Engineer: The target is a DUF4806 domain-containing protein from Drosophila.

Target sequence: MVALRSEIGSIKAKVCGEIRKPKVVLPCPPLTTIEELDHFEHSLQEESFFKNVIAELMMSGEKAFDKWIRSSWRSIVSDEVARQCSWRGTEEKKCIRGLRVTLAIRTGFKERFSLEDADFDRITQKFFQYAQDRV

Starting minibinder: GREALEAEEEALLEEKEEPFEHISPIDREMEPVTAEFKAAYAAASKKDQKALKAEHRAKMKKFRKRQAPHVKEENKPRARLRKVWRKLKALQ

This is the structural model for those sequences.
């Protein structure tokens, strides 16, 4: 009964003026294998880890929304991982659209820039679409 | 230096924006068509699977034809963008 309200209250507490340094939870270096991405995705099931990832992403000073999105992804996944993923997924590529890491970055994006989901989705889709060319 | 390369990267990515806006909706149209095919294929006999695959291939060809001019436009800055990315890596 209380757990759902506790989760909502925790998010509001972080937004409503709780001043503290977020824990360092982003991978260093960025993830290099799909297995590492799967482990990171599993860790994101934990609500506190999920919120800490968002908080760390939001520490960026990048003012251009498209650069912010690309920088956020680069801080988590290497180009080697990114080229094995796609927005919608294929037989050979992991689907990004439904991942909690995607939700985390989208949440930070919308908080920071007050832009539409479609703007985030478009830039993210292109980031993964062009990954093979970046390798 | 790095700043100039990042500016060139941004300009080249922007060149790909307009054609991508035409490609993406077609990809979205293809998604349920492919899902329907996969379900029908899995449920079908071997004889029917051959016909289903041929029909699906024909449908995909129509979608690719609609995308083709936009894919061509999206690919125009590709070689330059690859060069920019290689140069950015070399600055590390």
């Amino acid at each position: 009964m209380v757990a759902l309200r506790s989760e909502i209250g925790s998010i509001k507490a972080k937004v409503c003026g709780e001043i503290r340094k977020p824990k360092v939870v982003l991978p260093c270096p960025p993830l290099t294998t799909i297995e590492e991405l799967d482990h990171f995705e599993h860790s994101l099931q934990e609500e506190s880890f999920f919120k800490n990832v968002i908080a760390e992403l939001m520490m960026s000073g990048e003012k251009a929304f498209d650069k912010w999105i690309r920088s956020s992804w680069r801080s988590i996944v290497s180009d080697e991982v990114a080229r094995q993923c796609s927005w919608r997924g294929t037989e050979e590529k992991k689907c990004i659209r439904g991942l909690r890491v995607t939700l985390a970055i989208r949440t930070g994006f919308k908080e920071r820039f007050s832009l539409e989901d479609a703007d985030f989705d478009r830039i993210t889709q292109k980031f993964f679409q062009y990954a093979q060319d970046r390798v | 230096g790095r700043e100039a390369l990042e500016a060139e990267e941004e300009a080249l990515l922007e060149e790909k924006e307009e054609p991508f806006e035409h490609i993406s909706p077609i990809d979205r149209e293809m998604e349920p068509v492919t899902a329907e095919f996969k379900a029908a294929y899995a449920a079908a006999s071997k004889k029917d699977q051959k016909a289903l695959k041929a029909e699906h291939r024909a449908k995909m060809k129509k979608f690719r034809k609609r995308q083709a001019p936009h894919v061509k436009e999206e690919n125009k800055p590709r070689a330059r963008l690859r060069k920019v990315w290689r140069k950015l890596k070399a600055l590390q």

Analyst: All structures and outcomes here are computed predictions, not measurements.

Engineer: The first variant is E21A, on the binder's first helix, where Glu21 has no steady contact with the target. What happens?

Analyst: Predicted binding is much weaker than for the starting design, which remains the baseline. The variant has no reliable bound structure, and the contacts don't explain why. The negative charge may matter near the target's basic residues even without a fixed partner.

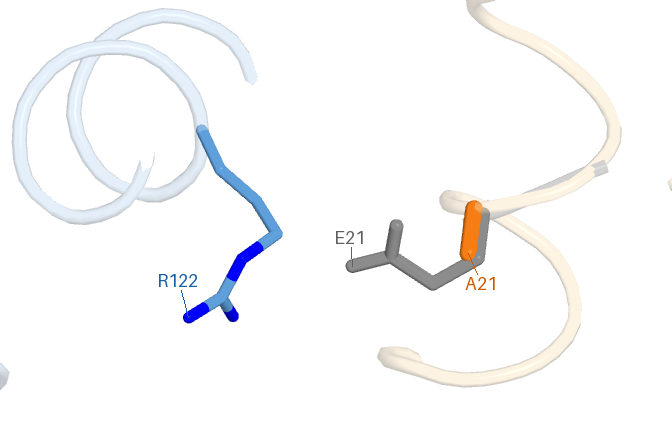
E21A overlaid on the starting pose, with the old side chain gray, the new one orange and target Arg122 blue. Throughout, dashed lines are the polar contacts of just the one model drawn; a bond that most other predictions lack is treated as absent in the text.

Engineer: What about K16A with E21D? Binder Lys16 rests against target Tyr130, while Glu21 has no regular partner.

Analyst: The pair makes predicted binding much stronger and becomes the baseline. Ala16 still meets Tyr130, and Asp21 forms a salt bridge with target Arg122. Binder Arg78 and Leu81 also settle against Tyr130, and Leu13 gains a backbone hydrogen bond with target Lys126, though binder Glu17 loses its salt bridge there. The shorter acid may suit Arg122 better, but neither mutation can be credited alone.

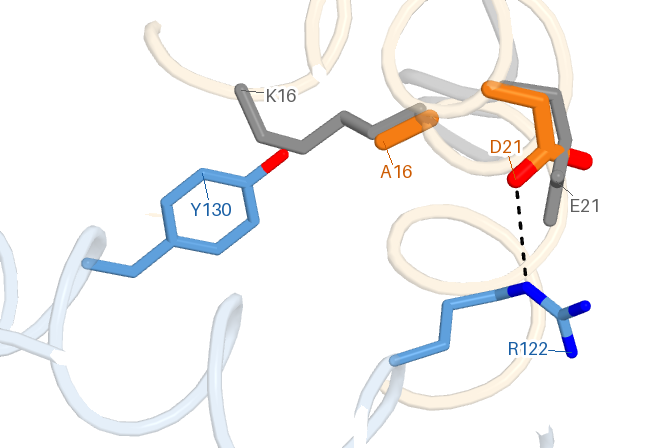
K16A and E21D with target Arg122 and Tyr130.

Engineer: Binder Glu17 now only grazes target Lys126, and Lys89, on the binder's second helix, hydrogen-bonds to the backbone of target Arg134. How does E17S with K89Q fare?

Analyst: Predicted binding is far weaker, and the binder cannot be placed with confidence. Both mutations remove a charge and shorten a side chain, so either could be responsible.

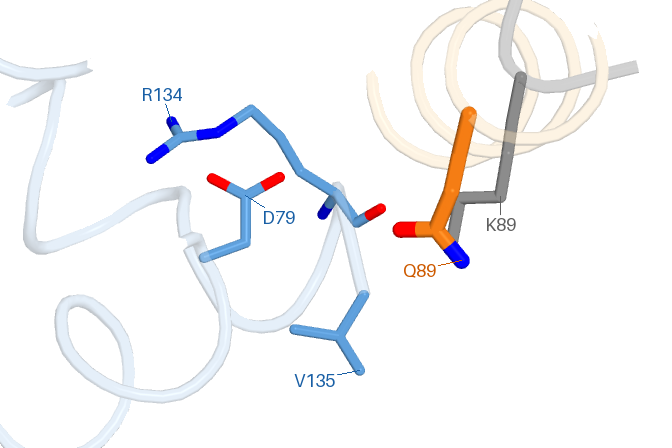
K89Q overlaid on the baseline pose, with target Asp79, Arg134 and Val135.

Engineer: And A16N with D27E? On the first helix, Ala16 lies against target Tyr130 and Asp27 just brushes target Arg88.

Analyst: This variant has weaker predicted binding, so the baseline stands. Asn16 hydrogen-bonds to target Lys126 and Tyr130, while Glu27 makes a salt bridge with Arg88 and a hydrogen bond to target Gln125. Binder Lys89, however, loses its bond to the target backbone. That loss, or the cost of stripping water from polar groups, may outweigh the gains.

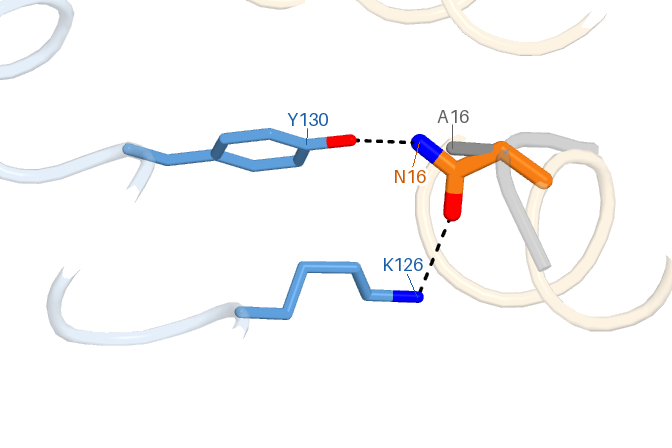
A16N with target Lys126 and Tyr130.

Engineer: E17D shortens the binder glutamate that scarcely reaches target Lys126. What does that do?

Analyst: It gives stronger predicted binding, and Asp17 joins the baseline. The aspartate forms a salt bridge with Lys126. Since the charge is unchanged, the gain probably comes from geometry: a shorter, less flexible side chain holds the carboxylate where the lysine can meet it.

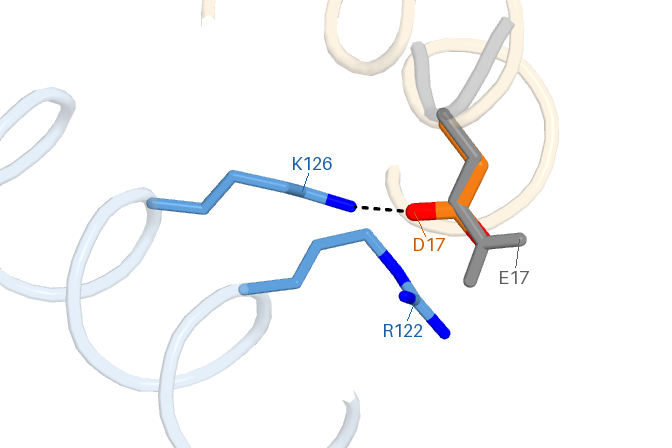
E17D with target Arg122 and Lys126.

Engineer: Leu81, on the binder's second helix, leans on target Tyr130. How does L81A compare?

Analyst: Its predicted binding is much weaker, with no dependable model of the complex, so leucine stays. Alanine's methyl group probably cannot cover the tyrosine ring as leucine does, and it may also give neighboring binder side chains less support.

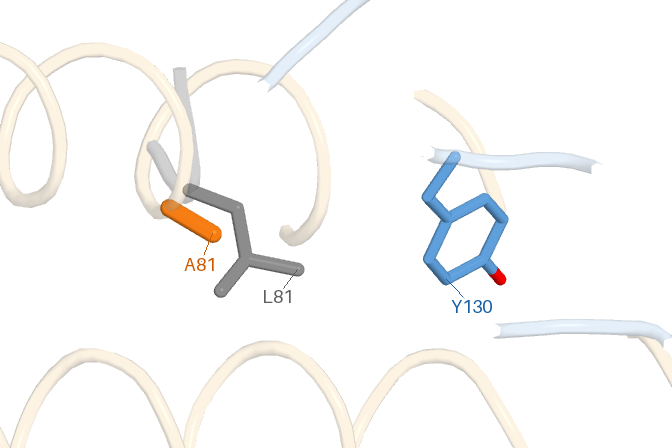
L81A overlaid on the baseline pose, with target Tyr130.

Engineer: Next door, binder Arg82 lies against target Asp133 and forms a salt bridge with it. What comes of R82V?

Analyst: Much weaker predicted binding, and no convincing bound arrangement. Valine has neither the charge nor the reach to pair with Asp133, which is the likely cause. Its branching close to the backbone also tends to suit helices poorly.

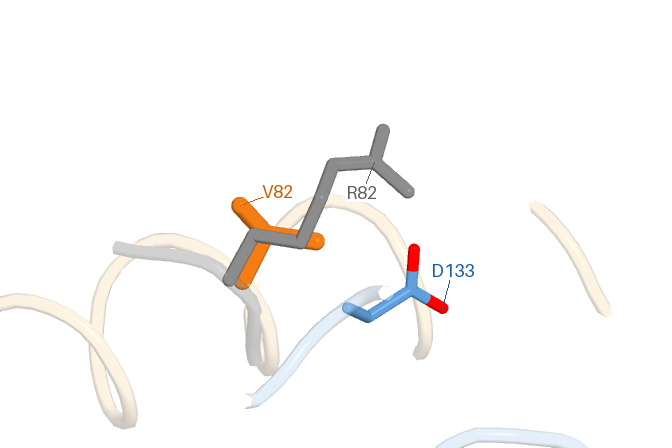
R82V with target Asp133.

Engineer: Consider E10Q with L81W. Binder Glu10 touches target Lys67 and pairs with Arg70, but sits near the like charge of Asp66. Binder Leu81 contacts target Tyr130.

Analyst: Together they leave predicted binding far weaker and the binder's placement uncertain. Tryptophan may be too bulky where alanine seems too small, suggesting that position 81 needs a close fit. Glutamine also cannot keep the salt bridge, though, and this variant doesn't separate the effects.

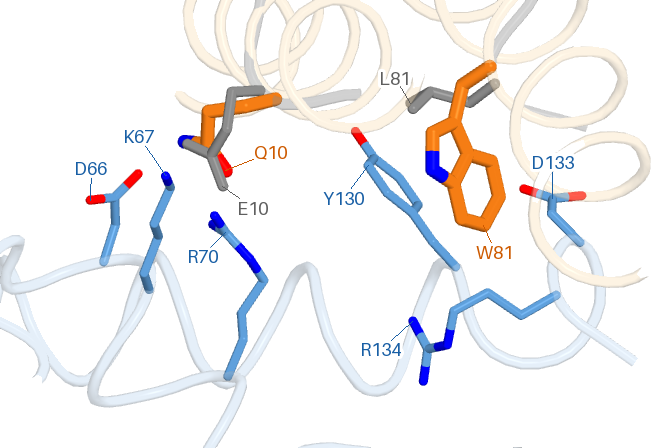
E10Q and L81W overlaid on the baseline pose, with target Asp66, Lys67, Arg70 and Tyr130.

Engineer: K89D changes only the binder lysine that hydrogen-bonds to the backbone of target Arg134. What is the result?

Analyst: Predicted binding becomes much weaker, and no trustworthy pose emerges. Lysine can donate a hydrogen bond to a backbone carbonyl, whereas aspartate cannot and may be repelled. A need for a long, positive side chain would also fit the variant containing K89Q, although that one carries another mutation.

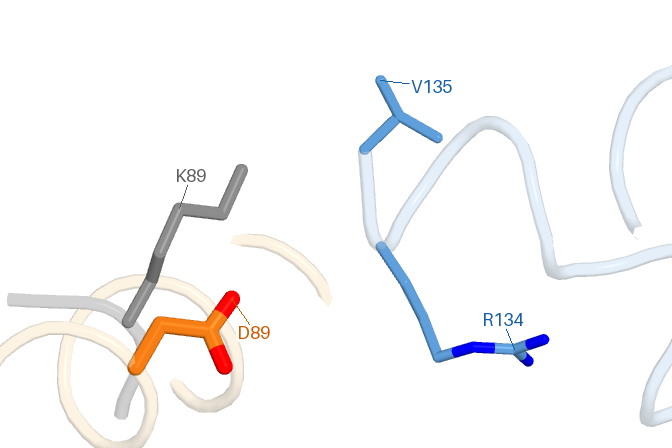
K89D overlaid on the baseline pose, with target Arg134 and Val135.

Engineer: How about F20Y with E31Q, both on the first helix? Phe20 nestles against target Arg122, Gln125 and Lys126. Glu31 rests on target Arg88 and forms salt bridges with it and Arg97.

Analyst: The combination is predicted to bind much more weakly. Tyr20 keeps Arg122 and Lys126 but loses Gln125. Gln31 touches and hydrogen-bonds to Arg88, without the salt bridges. Binder Arg28 gains contact with Arg88, while Ala16 leaves target Tyr130 and Ser24 loses its hydrogen bond to target Gln125. The added hydroxyl may shift the helix, the lost charge may loosen it, or both.

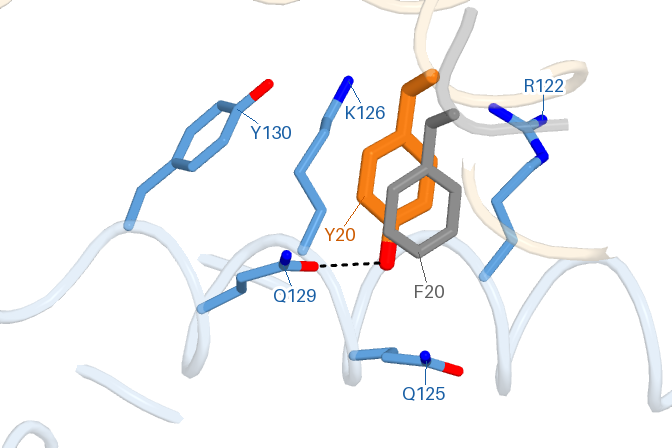
F20Y with target Arg122, Gln125, Lys126, Gln129 and Tyr130.

Engineer: On the second helix, binder Arg78 lies along target Tyr130 and forms a salt bridge with Asp133. Where does R78L land?

Analyst: It is far weaker than the baseline in predicted binding. Leu78 touches both residues but cannot make the salt bridge. Farther off, binder Glu31 loses its packing against target Arg88 and its bridge to Arg97, while binder Arg28 meets Arg88 and binder Lys38 pairs with target Glu91. Nonpolar contact alone seems a poor substitute for arginine's charge.

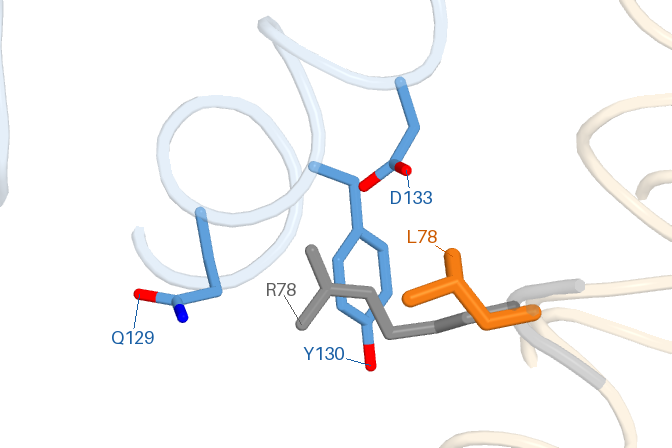
R78L with target Gln129, Tyr130 and Asp133.

Engineer: F20S replaces the binder ring that sits against target Arg122, Gln125 and Lys126. What follows?

Analyst: Predicted binding is much weaker. Ser20 reaches only Arg122. Binder Ala16 and Ser24 again lose their contacts with target Tyr130 and Gln125. Binder Arg28 moves away from target Arg88, but binder Glu14 approaches the like charge of target Asp66. The phenyl ring probably seats this helix by covering the nonpolar stems of the target's long side chains.

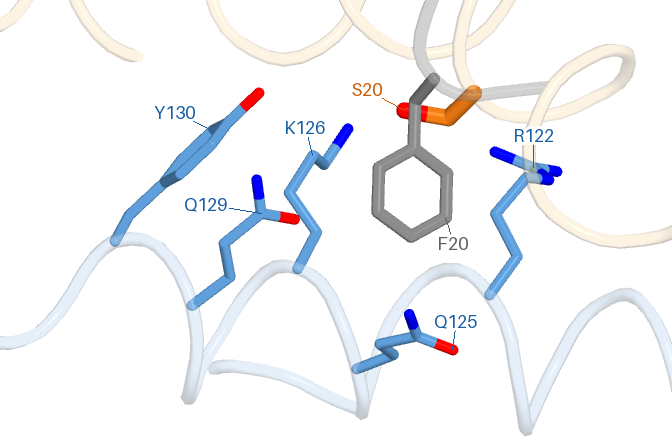
F20S with target Arg122, Gln125, Lys126, Gln129 and Tyr130.

Engineer: In the baseline, Arg28 on the binder's first helix is close to target Arg88, also positive. What does R28D do?

Analyst: Predicted binding is stronger, and this variant becomes the baseline. Asp28 forms a salt bridge with Arg88, which also gains hydrogen bonds from binder Ser24 and contact with binder Asp27. Binder Glu31 gives up its own bridge to Arg88, and Glu10 no longer touches target Lys67. Turning repulsion into attraction likely lets this stretch of helix close around the arginine.

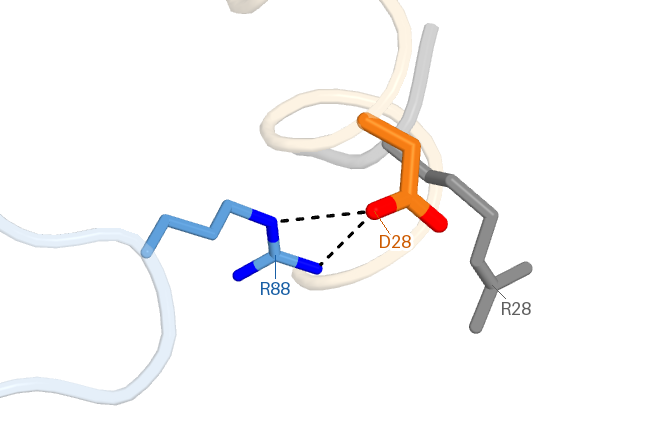
R28D with target Arg88.

Engineer: R82L puts leucine in place of the binder arginine that touches and pairs with target Asp133. How does it do?

Analyst: It shows much weaker predicted binding and no reliable bound structure. Leucine suits helices well yet fares like valine, so the missing salt bridge is a likelier explanation for both than helix stability.

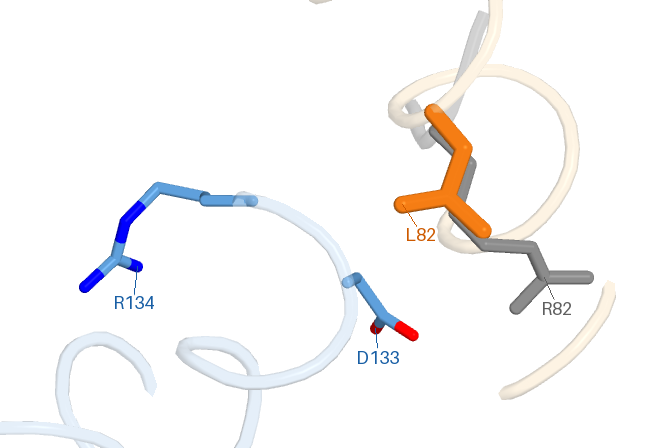
R82L overlaid on the baseline pose, with target Asp133 and Arg134.

Engineer: And R78Y? Binder Arg78 now hydrogen-bonds to the backbone of target Gln129, besides touching Tyr130 and pairing with Asp133.

Analyst: With tyrosine, predicted binding is far weaker, and the pose is too uncertain to read contacts from. Neither an aromatic ring nor leucine replaces this arginine, which suggests that the site needs a positive tip on a long, flexible stem.

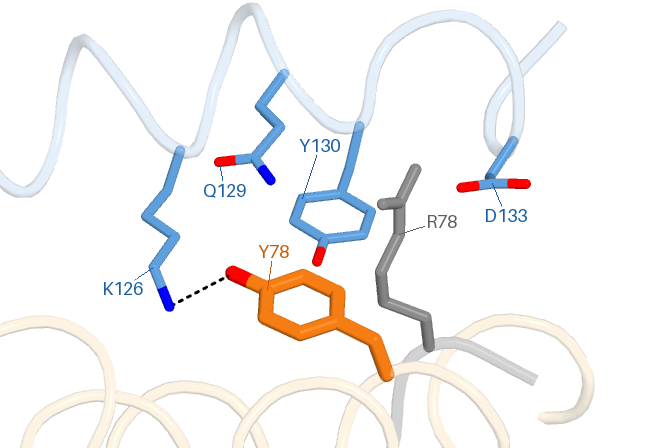
R78Y with target Lys126, Gln129, Tyr130 and Asp133.

Engineer: Trp85, on the binder's second helix, covers target Tyr130, Asp133 and Arg134. What about W85Y?

Analyst: Predicted binding is about the same, and the baseline keeps tryptophan. Tyr85 stays against Asp133 and Arg134 but loses Tyr130, while binder Asp17 gains a salt bridge with target Arg122. The smaller ring may cover enough surface, or the new bridge may offset the loss.

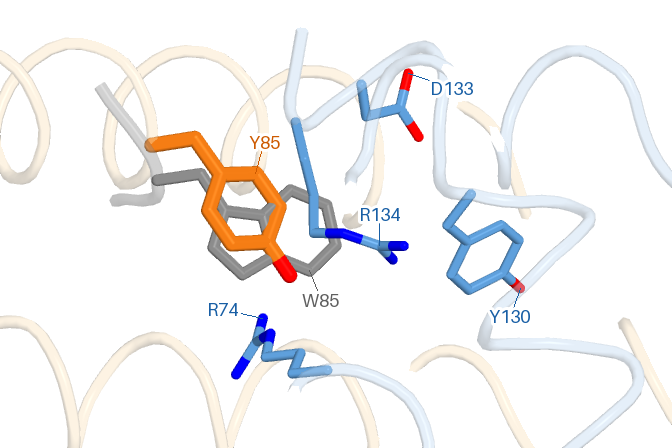
W85Y with target Arg74, Tyr130, Asp133 and Arg134.

Engineer: Binder Glu10 still sits near the negative charge of target Asp66. What is the effect of E10N?

Analyst: There is little change in predicted binding, so the mutation isn't carried forward. Asn10 hydrogen-bonds to target Arg70, while binder Arg78 loses its bond to the backbone of target Gln129. These changes may cancel, or the repulsion may cost little to begin with.

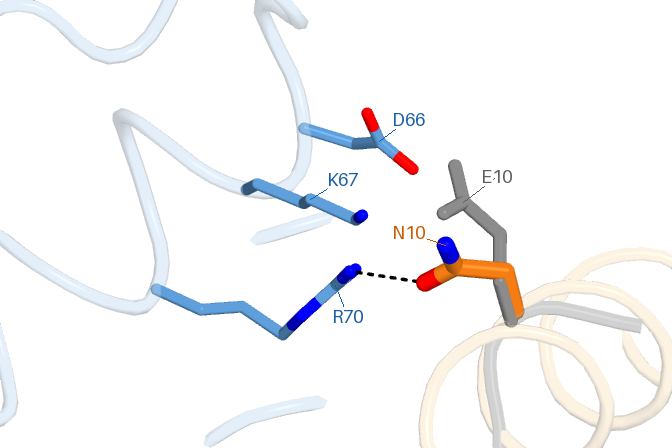
E10N with target Asp66, Lys67 and Arg70.

Engineer: And E10H, replacing that same glutamate beside target Asp66?

Analyst: Predicted binding stays roughly level, and Glu10 remains. His10 hydrogen-bonds to Asp66, and binder Leu81 regains contact with target Tyr130. Since both asparagine and histidine remove the like charge without clear benefit, position 10 probably contributes little in this baseline.

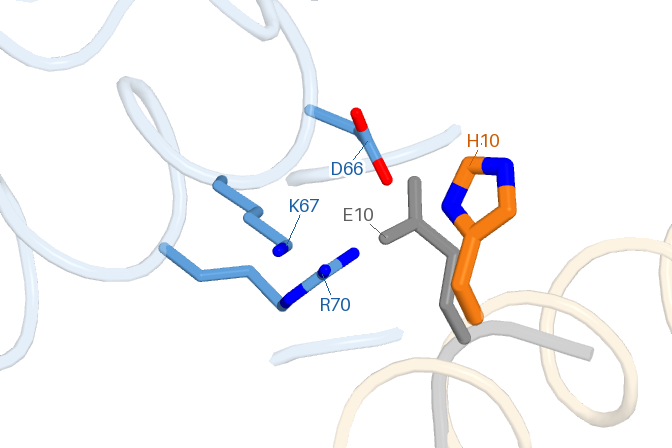
E10H with target Asp66, Lys67 and Arg70.

Engineer: Which design ranks best overall?

Analyst: The one carrying K16A, E17D, E21D and R28D. Its predicted binding is much stronger than the starting design's, and its interface is modelled with confidence.

Its sequence: GREALEAEEEALLEEADEPFDHISPIDDEMEPVTAEFKAAYAAASKKDQKALKAEHRAKMKKFRKRQAPHVKEENKPRARLRKVWRKLKALQ

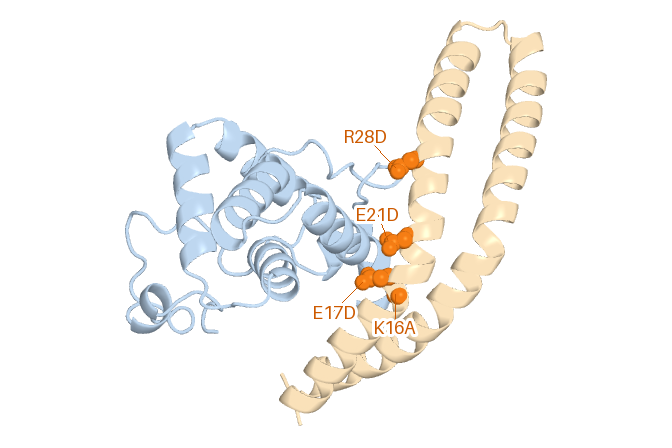
The whole final complex, with the target pale blue, the binder pale orange and the side chains that differ from the start as orange spheres.

Engineer: So what does this target want from a binder?

Analyst: On the binder's first helix, the predictions favor acids facing the target's basic residues: Asp17 for Lys126, Asp21 for Arg122, Asp27 and Asp28 for Arg88, and Glu31 for Arg97. Nonpolar side chains sit alongside them, with binder Phe20 against the target helix from Arg122 to Gln129, and Leu13 and Ala16 against target Tyr130.

On the second helix, they favor long, positive side chains: Arg78 and Arg82 for target Asp133, and Lys89 for the backbone of target Arg134. Binder Glu74 hydrogen-bonds to target Gln129 and Tyr130, though no variant tests it. Leucine is preferred at binder position 81, position 85 accepts tryptophan or tyrosine, and position 10 tolerates asparagine or histidine.

The predictions argue against placing a positive charge beside target Arg88, shrinking binder Phe20 or Leu81, removing the acid at position 21, or giving up the positive charges at positions 78, 82 and 89.